# Designing an antibody Fv against a Bacillus DUF1934 protein

The site on this DUF1934 domain-containing protein, from an unclassified Bacillus, is mostly exposed β-strand, with acidic and basic side chains set among tyrosines and methionines. A binder has to cover the nonpolar patches while giving the polar groups partners to replace the water they lose. All structures and outcomes here are computed rather than measured, and may not reflect real binding.

Target sequence: MTMQNTDKQDVKVKLNTKISNGDETDTYEIVTSGTTFTKGNALYLQYTEEDDNGKTYTTLKFKEADALLMRSGVVKMRQVFSLSEVTNGHYESIYGTMATQTRTKLISHLWDEKKREGKFLFDYELFMQGNLLGQYEMVITYKEVT

Starting Fv: VH: QVQLQESGAELVRPGASVKLSCKASGYTFTDHNMNWVKQRPGQGLEWIGNIDPSNGRTNYNQKFKDKATLTVDKSSNTAYIQLSSPTSEDSAVYYCTRQSHLFDYWGQGTTLTVSA VL: DIQLTQSPALMSASPGEKVTMTCSASSSGLDIYWYQQKPRSSPKPWIYLTEDLLSGVPARFSGSGSGTSYSLTISSMEAEDAATYYCQQIGYTPYTFGGGTKLELK

Computed backbone of the complex, before any changes:
Amino acid sequence: MTMQNTDKQDVKVKLNTKISNGDETDTYEIVTSGTTFTKGNALYLQYTEEDDNGKTYTTLKFKEADALLMRSGVVKMRQVFSLSEVTNGHYESIYGTMATQTRTKLISHLWDEKKREGKFLFDYELFMQGNLLGQYEMVITYKEVT
Amino acid sequence: QVQLQESGAELVRPGASVKLSCKASGYTFTDHNMNWVKQRPGQGLEWIGNIDPSNGRTNYNQKFKDKATLTVDKSSNTAYIQLSSPTSEDSAVYYCTRQSHLFDYWGQGTTLTVSA
Amino acid sequence: DIQLTQSPALMSASPGEKVTMTCSASSSGLDIYWYQQKPRSSPKPWIYLTEDLLSGVPARFSGSGSGTSYSLTISSMEAEDAATYYCQQIGYTPYTFGGGTKLELK
């Protein structure tokens, strides 16, 4: 079954990431616009991130309790979230390319039908070049626009 | 309704610099990077580089860093590629293509012929 | 640079035949995008993120892959499917394309 153009839904997206490393805690917030759609049994959320270096086009694919975060553009990243194994990925920026590993502790998706709003929660440890960078709590909220 | 309209075919002599254009319509020009892709006759596709129209920042394939210069004019929603010191190896079709989560819209292509 | 090697470079199929073409990557952990190009036309997005068909792509098409091996499959060839197909990656700079597979109607 092919996806039709009318299947995509415009959303407002809010991403909050809390990063803990020892006693230090950092937070990041992104507010942007995006789209969602369903294909097969997978839910897709697409949005654009922007930093000082330019645009990054981000896709989150959620299927059967696993997730894929794919970034392309100024930042290139492939990150798989799986509760069953530590996953390999990569991260490329203007500073170079690094191998990554993700140890996922929690994957959650909730949909509020009354508010037409969805929420992803990912708790994980991120490693780059084998070194622990920190404990991550990433919350992605998306709300349908009318 | 997104459209990328490229300039017409060009015939140039070796060494004569040439500038090709790509006029965008149907979307907010500064929201999407513009890529340029080269296709030689009967051959595959090569990514030349891209430009962020909001700030003019470019990224080049190293192969084309000394060959191609990418610019934009925000007031006319137009992206440009300038090819320096063309040789017969630069004879190709040049595409502009819009970046989203893939290269989603492509211009019709501009044929460049470099004739000795 | 990530190299994408498409095979075969040229193939033929009769109507109704199953068609499979491959895109082999020099590195693992990619997602592959496919484009269809007909003569004197620009490439057209066909498959997104390895397996997802773009709007308007007939359901007889499918994409798959993991590791370094990716494929595009047509379950039953139709005359309109004759074209050149390119795979692409945009996970690493520079962005790269495969050399193409030209599919002809037999």
């Amino acid at each position: 079954m092919t996806m039709q153009n009318t299947d995509k839904q415009d959303v407002k997206v809010k991403l909050n990431t809390k990063i803990s490393n020892g006693d230090e805690t950092d937070t990041y917030e992104i507010v942007t616009s995006g789209t969602t759609f369903t294909k097969g049994n997978a839910l897709y959320l697409q949005y654009t991130e922007e930093d000082d270096n330019g645009k990054t086009y981000t896709t989150l694919k959620f299927k059967e309790a696993d997730a894929l975060l794919m970034r392309s553009g100024v930042v290139k990243m492939r990150q798989v979230f799986s509760l069953s194994e530590v996953t390999n990925g990569h991260y490329e920026s203007i500073y170079g390319t690094m191998a990554t590993q993700t140890r996922t502790k929690l994957i959650s998706h909730l949909w509020d039908e009354k508010k037409r709003e969805g929420k992803f929660l990912f708790d994980y440890e991120l490693f780059m070049q084998g070194n622990l960078l920190g404990q991550y709590e990433m919350v992605i909220t998306y709300k349908e626009v009318t | 309704q997104v459209q990328l309209q490229e300039s017409g075919a060009e015939l140039v002599r070796p060494g004569a610099s040439v500038k090709l254009s790509c006029k965008a319509s149907g979307y907010t020009f500064t929201d999407h990077n513009m890529n340029w892709v080269k296709q030689r006759p009967g051959q595959g596709l090569e990514w030349i580089g891209n430009i962020d129209p909001s700030n003019g920042r470019t990224n080049y394939n190293q192969k084309f860093k000394d060959k191609a210069t990418l610019t934009v004019d925000k007031s006319s929603n137009t992206a440009y590629i300038q090819l320096s010191s063309p040789t017969s190896e630069d004879s190709a079709v040049y595409y502009c293509t819009r970046q989203s989560h893939l290269f989603d819209y492509w211009g019709q292509g501009t044929t460049l012929t470099v004739s000795a | 640079d990530i190299q994408l090697t498409q095979s075969p470079a040229l193939m033929s199929a009769s109507p109704g035949e199953k068609v499979t073409m491959t895109c082999s990557a020099s590195s693992s952990g990619l997602d592959i995008y496919w484009y269809q190009q007909k003569p004197r036309s620009s490439p057209k997005p066909w498959i997104y993120l390895t397996e997802d068909l773009l709007s308007g792509v007939p359901a007889r098409f499918s994409g798959s892959g993991s590791g370094t091996s990716y494929s595009l499959t047509i379950s039953s060839m139709e005359a309109e499917d004759a074209a050149t197909y390119y795979c692409q990656q945009i996970g690493y700079t520079p962005y790269t394309f495969g050399g193409g597979t030209k599919l002809e109607l037999k």

Numbering is sequential along each chain and follows no antibody scheme. Binder residues carry VH or VL, and all others belong to the target. Each trial modifies the reference, meaning the best design so far.

## Trial 1: VL Y33M + VL L49Y + VL S55W

The predicted result is a large loss of binding relative to the reference. In the starting design, VL L49 rests against target T59 and M70, while VL Y33 grazes M70 and VL S55 grazes M3 and Q4. The larger rings may crowd the interface, but the variant has no reliable pose to confirm this.

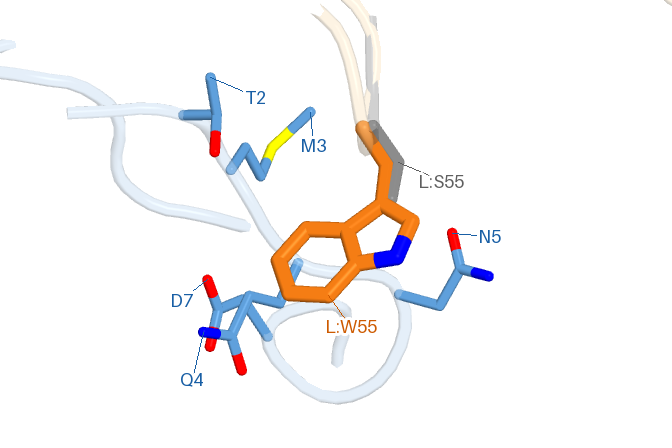
VL S55W overlaid on the reference pose near target T2, M3 and Q4, with the old side chain gray, the new one orange and target residues blue. The close-ups each come from a single predicted structure, whose polar contacts are dashed; a bond that most other predictions lack is treated as absent in the text.

## Trial 2: VH R57K + VL Y95W

With this pair, the binder is expected to hold the target far less firmly. VH R57 in CDR-H2 hydrogen-bonds to the backbone of target D52 and N53, and VL Y95 in CDR-L3 lies against K76. Both substitutions look conservative, yet lysine lacks arginine's planar array of donors and tryptophan needs more room. Either could matter, and the new contacts are uncertain.

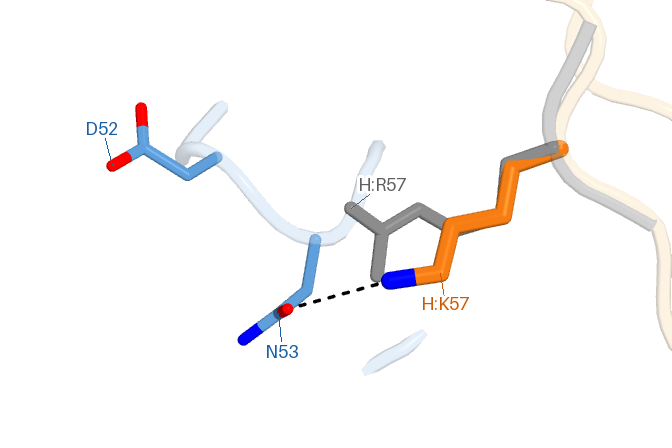
VH R57K beside target D52 and N53.

## Trial 3: VL L49R + VL G91Q

With these in place, modelled binding is much worse, and the Fv has no dependable placement. Arginine puts a charge where VL L49 meets target T59 and M70. VL G91 hydrogen-bonds through its backbone to H90, an arrangement that an added side chain might disturb.

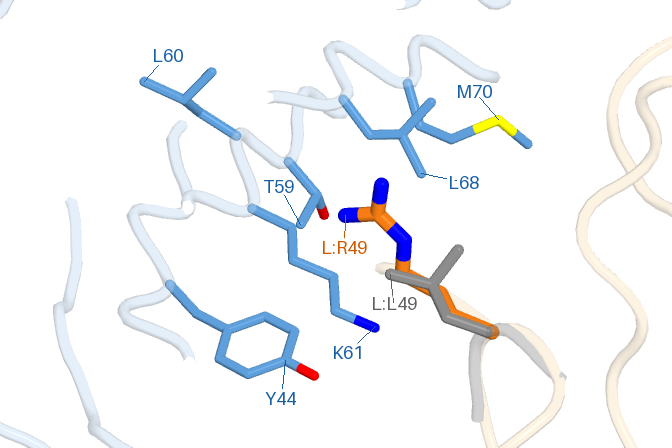
VL L49R overlaid on the reference pose near target T59, K61 and M70.

## Trial 4: VH D52K + VL Y33P + VL L53V

These substitutions leave the predicted hold far looser, with no trustworthy pose. VH D52 forms a salt bridge with target K55, so lysine would replace attraction with repulsion, although acidic E50 is also close. VL Y33 and VL L53 make only marginal contacts, but proline could distort CDR-L1.

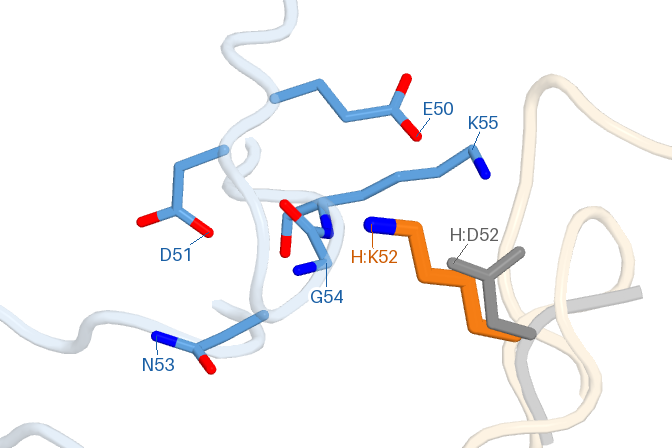
VH D52K overlaid on the reference pose near target E50 and K55.

## Trial 5: VL G29S + VL D52K

This pair counts as a major setback for predicted binding. VL G29 only brushes target R78 and H90, whereas VL D52 sits against Y44 and hydrogen-bonds to it. A lysine there may be repelled by nearby K39 and K61, though the variant's geometry is unresolved.

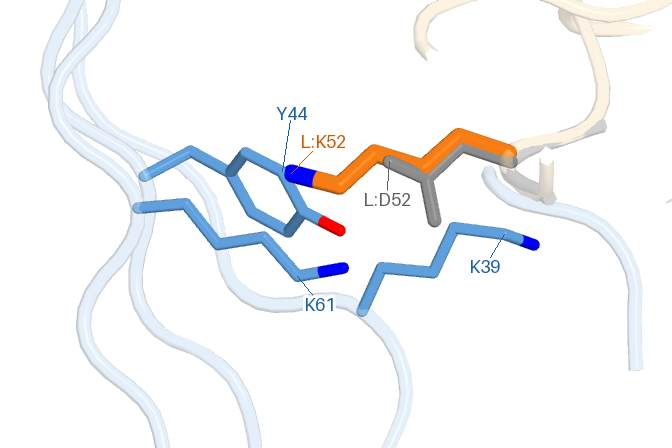
VL D52K overlaid on the reference pose near target K39, Y44 and K61.

## Trial 6: VH T30I + VH S54A + VH S100Q

Next to the reference, this variant is predicted to bind far worse. Target K55 hydrogen-bonds with the VH T30 backbone and the VH S54 hydroxyl, and alanine removes that hydroxyl. Glutamine adds bulk where VH S100 skims Y57. No convincing complex emerges, and the three effects cannot be separated.

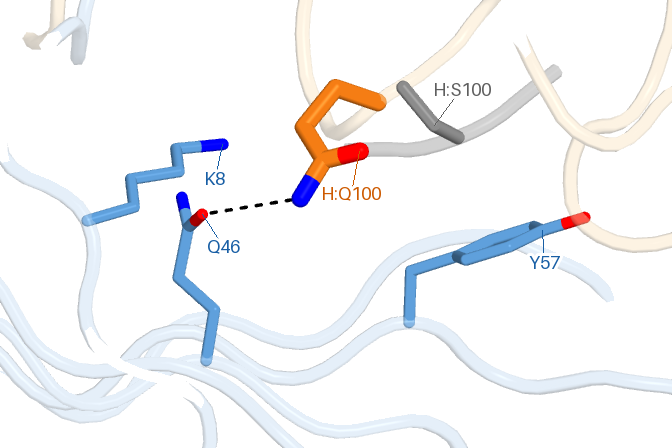
VH S100Q near target K8, Q46 and Y57.

## Trial 7: VL G29Y + VL Y48K + VL L53A

The computed result is a steep drop in binding, with the Fv's position left uncertain. Framework residue VL Y48 hydrogen-bonds to target Q46 and T59, and a flexible, charged lysine is unlikely to mimic its rigidly held hydroxyl. VL G29 and VL L53 contact the target only lightly, but their substitutions may contribute.

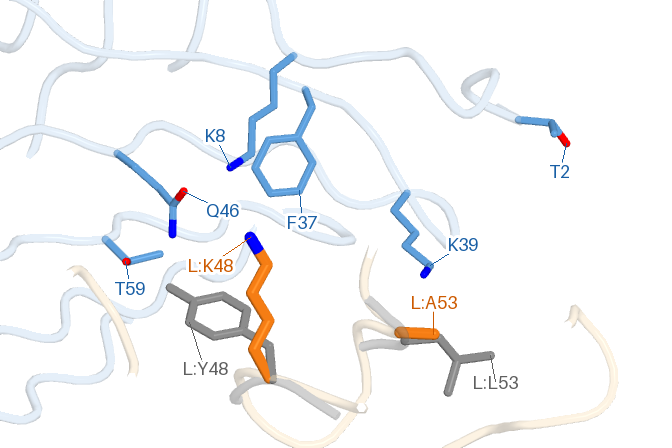
VL Y48K + VL L53A near target K39, Q46 and T59.

## Trial 8: VH S100V + VL G29A + VL Y92D

With these three, the binder is predicted to grip much less firmly. VL Y92 hydrogen-bonds to target H90 and lies against H90 and T97, while the other two positions make only glancing contacts. Aspartate probably cannot cover the surface that the ring does, though there is no reliable pose to inspect.

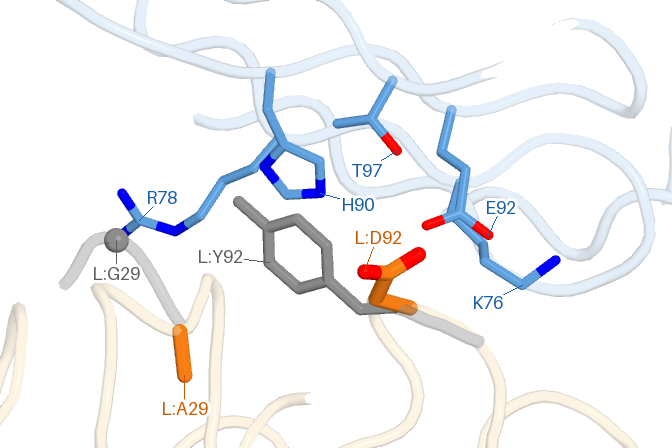
VL Y92D + VL G29A overlaid on the reference pose near target R78, H90, E92 and T97.

## Trial 9: VH H32Y + VH Q99E

With both in place, modelled binding is better, and this variant becomes the reference. VH E99 in CDR-H3 keeps glutamine's packing against target Y57 and adds a hydrogen bond to it from its own backbone. VH Y32, like the histidine before it, only grazes K55 and Y57. Because the new bond does not use the carboxylate, the gain may reflect better seating of the loop, which either substitution could cause.

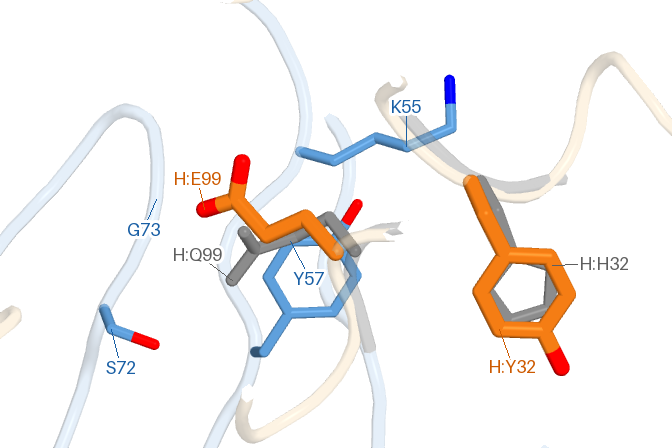
VH Q99E + VH H32Y near target K55, Y57, S72 and G73.

## Trial 10: VH Y32G + VL Y48L

This pair leaves the predicted hold looser than the new reference's. Leucine lacks a hydroxyl, so the VL Y48 hydrogen bonds to target Q46 and T59 vanish, with no lasting contact in their place. VH G32 still skims Y57 but no longer reaches K55. The lost hydrogen bonds seem the likelier cause, though neither substitution is tested alone.

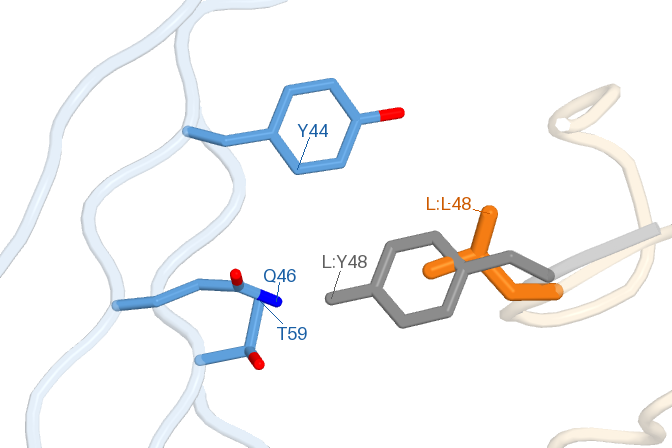
VL Y48L near target Y44, Q46 and T59.

## Trial 11: VL I90T + VL G91D + VL T93W

This set rates as a loss for predicted binding. VL T90 trades packing on target S72 for a backbone hydrogen bond to K76, and VL D91 engages H90 by side chain instead of backbone. VL W93 lies against K76, E92 and S93 but gives up threonine's hydrogen bonds to K76 and E92.

The other chain's contacts shift too. VH D31 replaces VH D52 as the salt-bridge partner of K55, and the backbone bonds from VH T30 to K55 and VH N33 to Y57 disappear. New contacts from VH Y32 to Y57 and VH N55 to N53 apparently do not compensate.

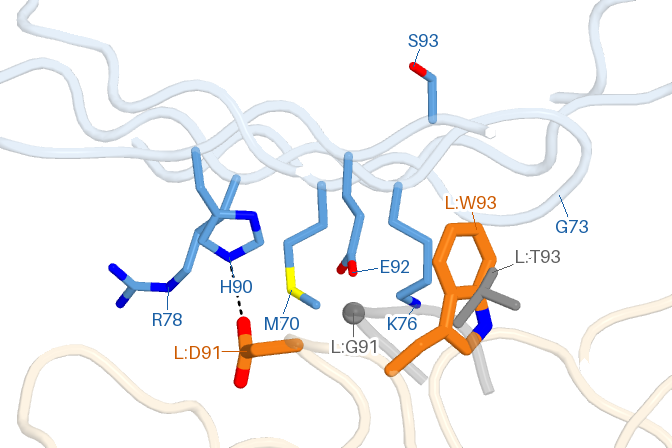
VL T93W + VL G91D near target K76, H90, E92 and S93.

## Trial 12: VH S54I + VH E99H + VL G91M

Compared with the reference, this variant is expected to bind far worse. All three original residues make hydrogen bonds: VH S54 to target K55, the VH E99 backbone to Y57, and the VL G91 backbone to H90. Removing a hydroxyl and adding bulk could upset them, but the modelled complex is too uncertain to say.

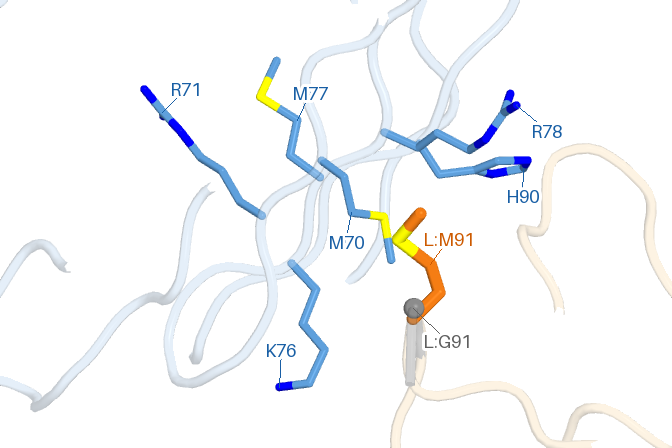
VL G91M near target M70, K76, R78 and H90.

## Trial 13: VH N33T + VL Y33L + VL T93D

The predicted result is a gain in binding, and all three substitutions carry forward. VL D93 forms a salt bridge with target K76 and keeps the backbone bond to E92, at the price of a like charge near E92. VH T33 retains the backbone bond to Y57 and adds one from its side chain. VL L33 loses tyrosine's faint contact with M70.

Elsewhere, VH L102 now meets M1, and VL Y48 and VL D52 meet M3, while VL L53 loses a backbone bond to K39. The new polar pairings plausibly help, but no single substitution can take the credit.

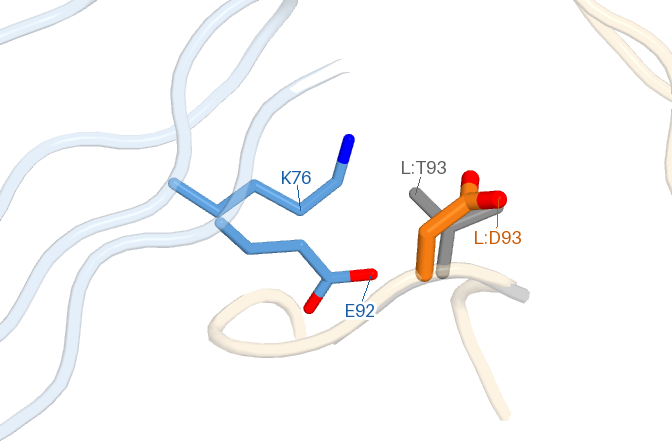
VL T93D beside target K76 and E92.

## Trial 14: VH L102F + VL Y48G

With this pair, the binder is expected to hold less firmly, so the reference stands. Glycine removes both VL Y48's packing against target M1 and M3 and its hydrogen bonds to Q46 and T59. VH F102 fails to keep leucine's contact with M1. VL L49 gains contact with Y44, but VL D52 loses M3 and its salt bridge to K61, and VL L53 no longer rests on Q4. This suggests that the disturbance spreads through CDR-L2.

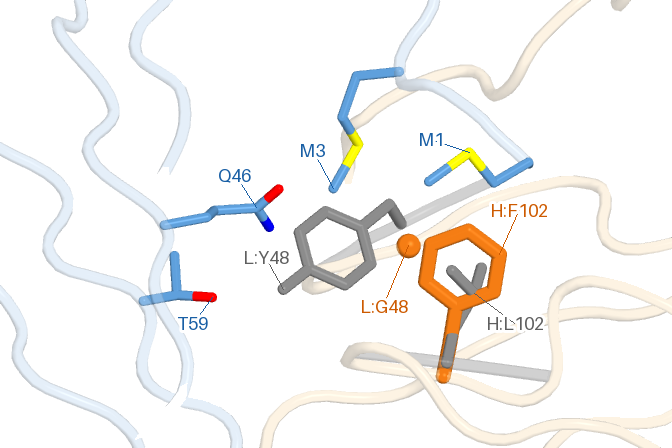
VL Y48G + VH L102F near target M1, M3, Q46 and T59.

## The resulting design

The best design comes from trial 13 and is predicted to bind far better than the start. It carries VH H32Y + VH N33T + VH Q99E + VL Y33L + VL T93D.

Final Fv: VH: QVQLQESGAELVRPGASVKLSCKASGYTFTDYTMNWVKQRPGQGLEWIGNIDPSNGRTNYNQKFKDKATLTVDKSSNTAYIQLSSPTSEDSAVYYCTRESHLFDYWGQGTTLTVSA VL: DIQLTQSPALMSASPGEKVTMTCSASSSGLDILWYQQKPRSSPKPWIYLTEDLLSGVPARFSGSGSGTSYSLTISSMEAEDAATYYCQQIGYDPYTFGGGTKLELK

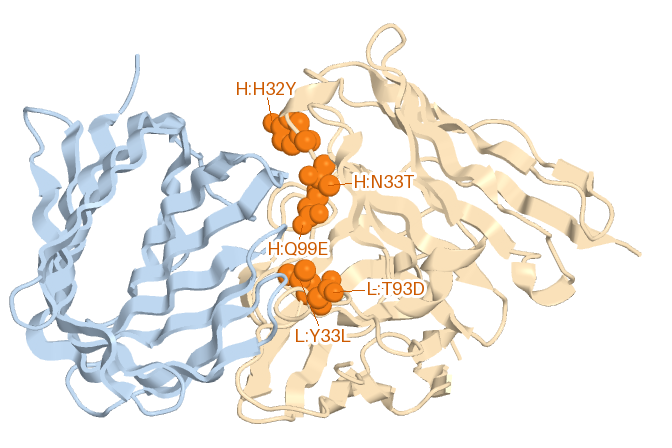
The whole final complex, with the target pale blue, the binder pale orange and side chains that differ from the start as orange spheres.

## What this target wants

The predictions favor acidic side chains facing the target's basic ones: VH D52 with K55, VL D31 with R78, VL E51 and VL D52 with K61, and VL D93 with K76. Around target Y57, they favor a small hydroxyl at VH T33, backbone hydrogen bonding from VH E99, and packing from VH H101.

Tyrosine appears to suit positions that both pack and hydrogen-bond, notably VL Y48 (M1, M3, Q46 and T59) and VL Y92 (H90 and T97). Aliphatic side chains cover the methionines, with VL L49 and VL I90 on M70 and VH L102 on M1.

The predictions disfavor every tested variant that replaces VL Y48, VL L49, VL G91 or VH S54, or reverses the charge at VH D52 or VL D52, although these substitutions always come with others. Overall, they favor keeping the existing hydrogen bonds and adding short polar partners over introducing bulk at established contacts.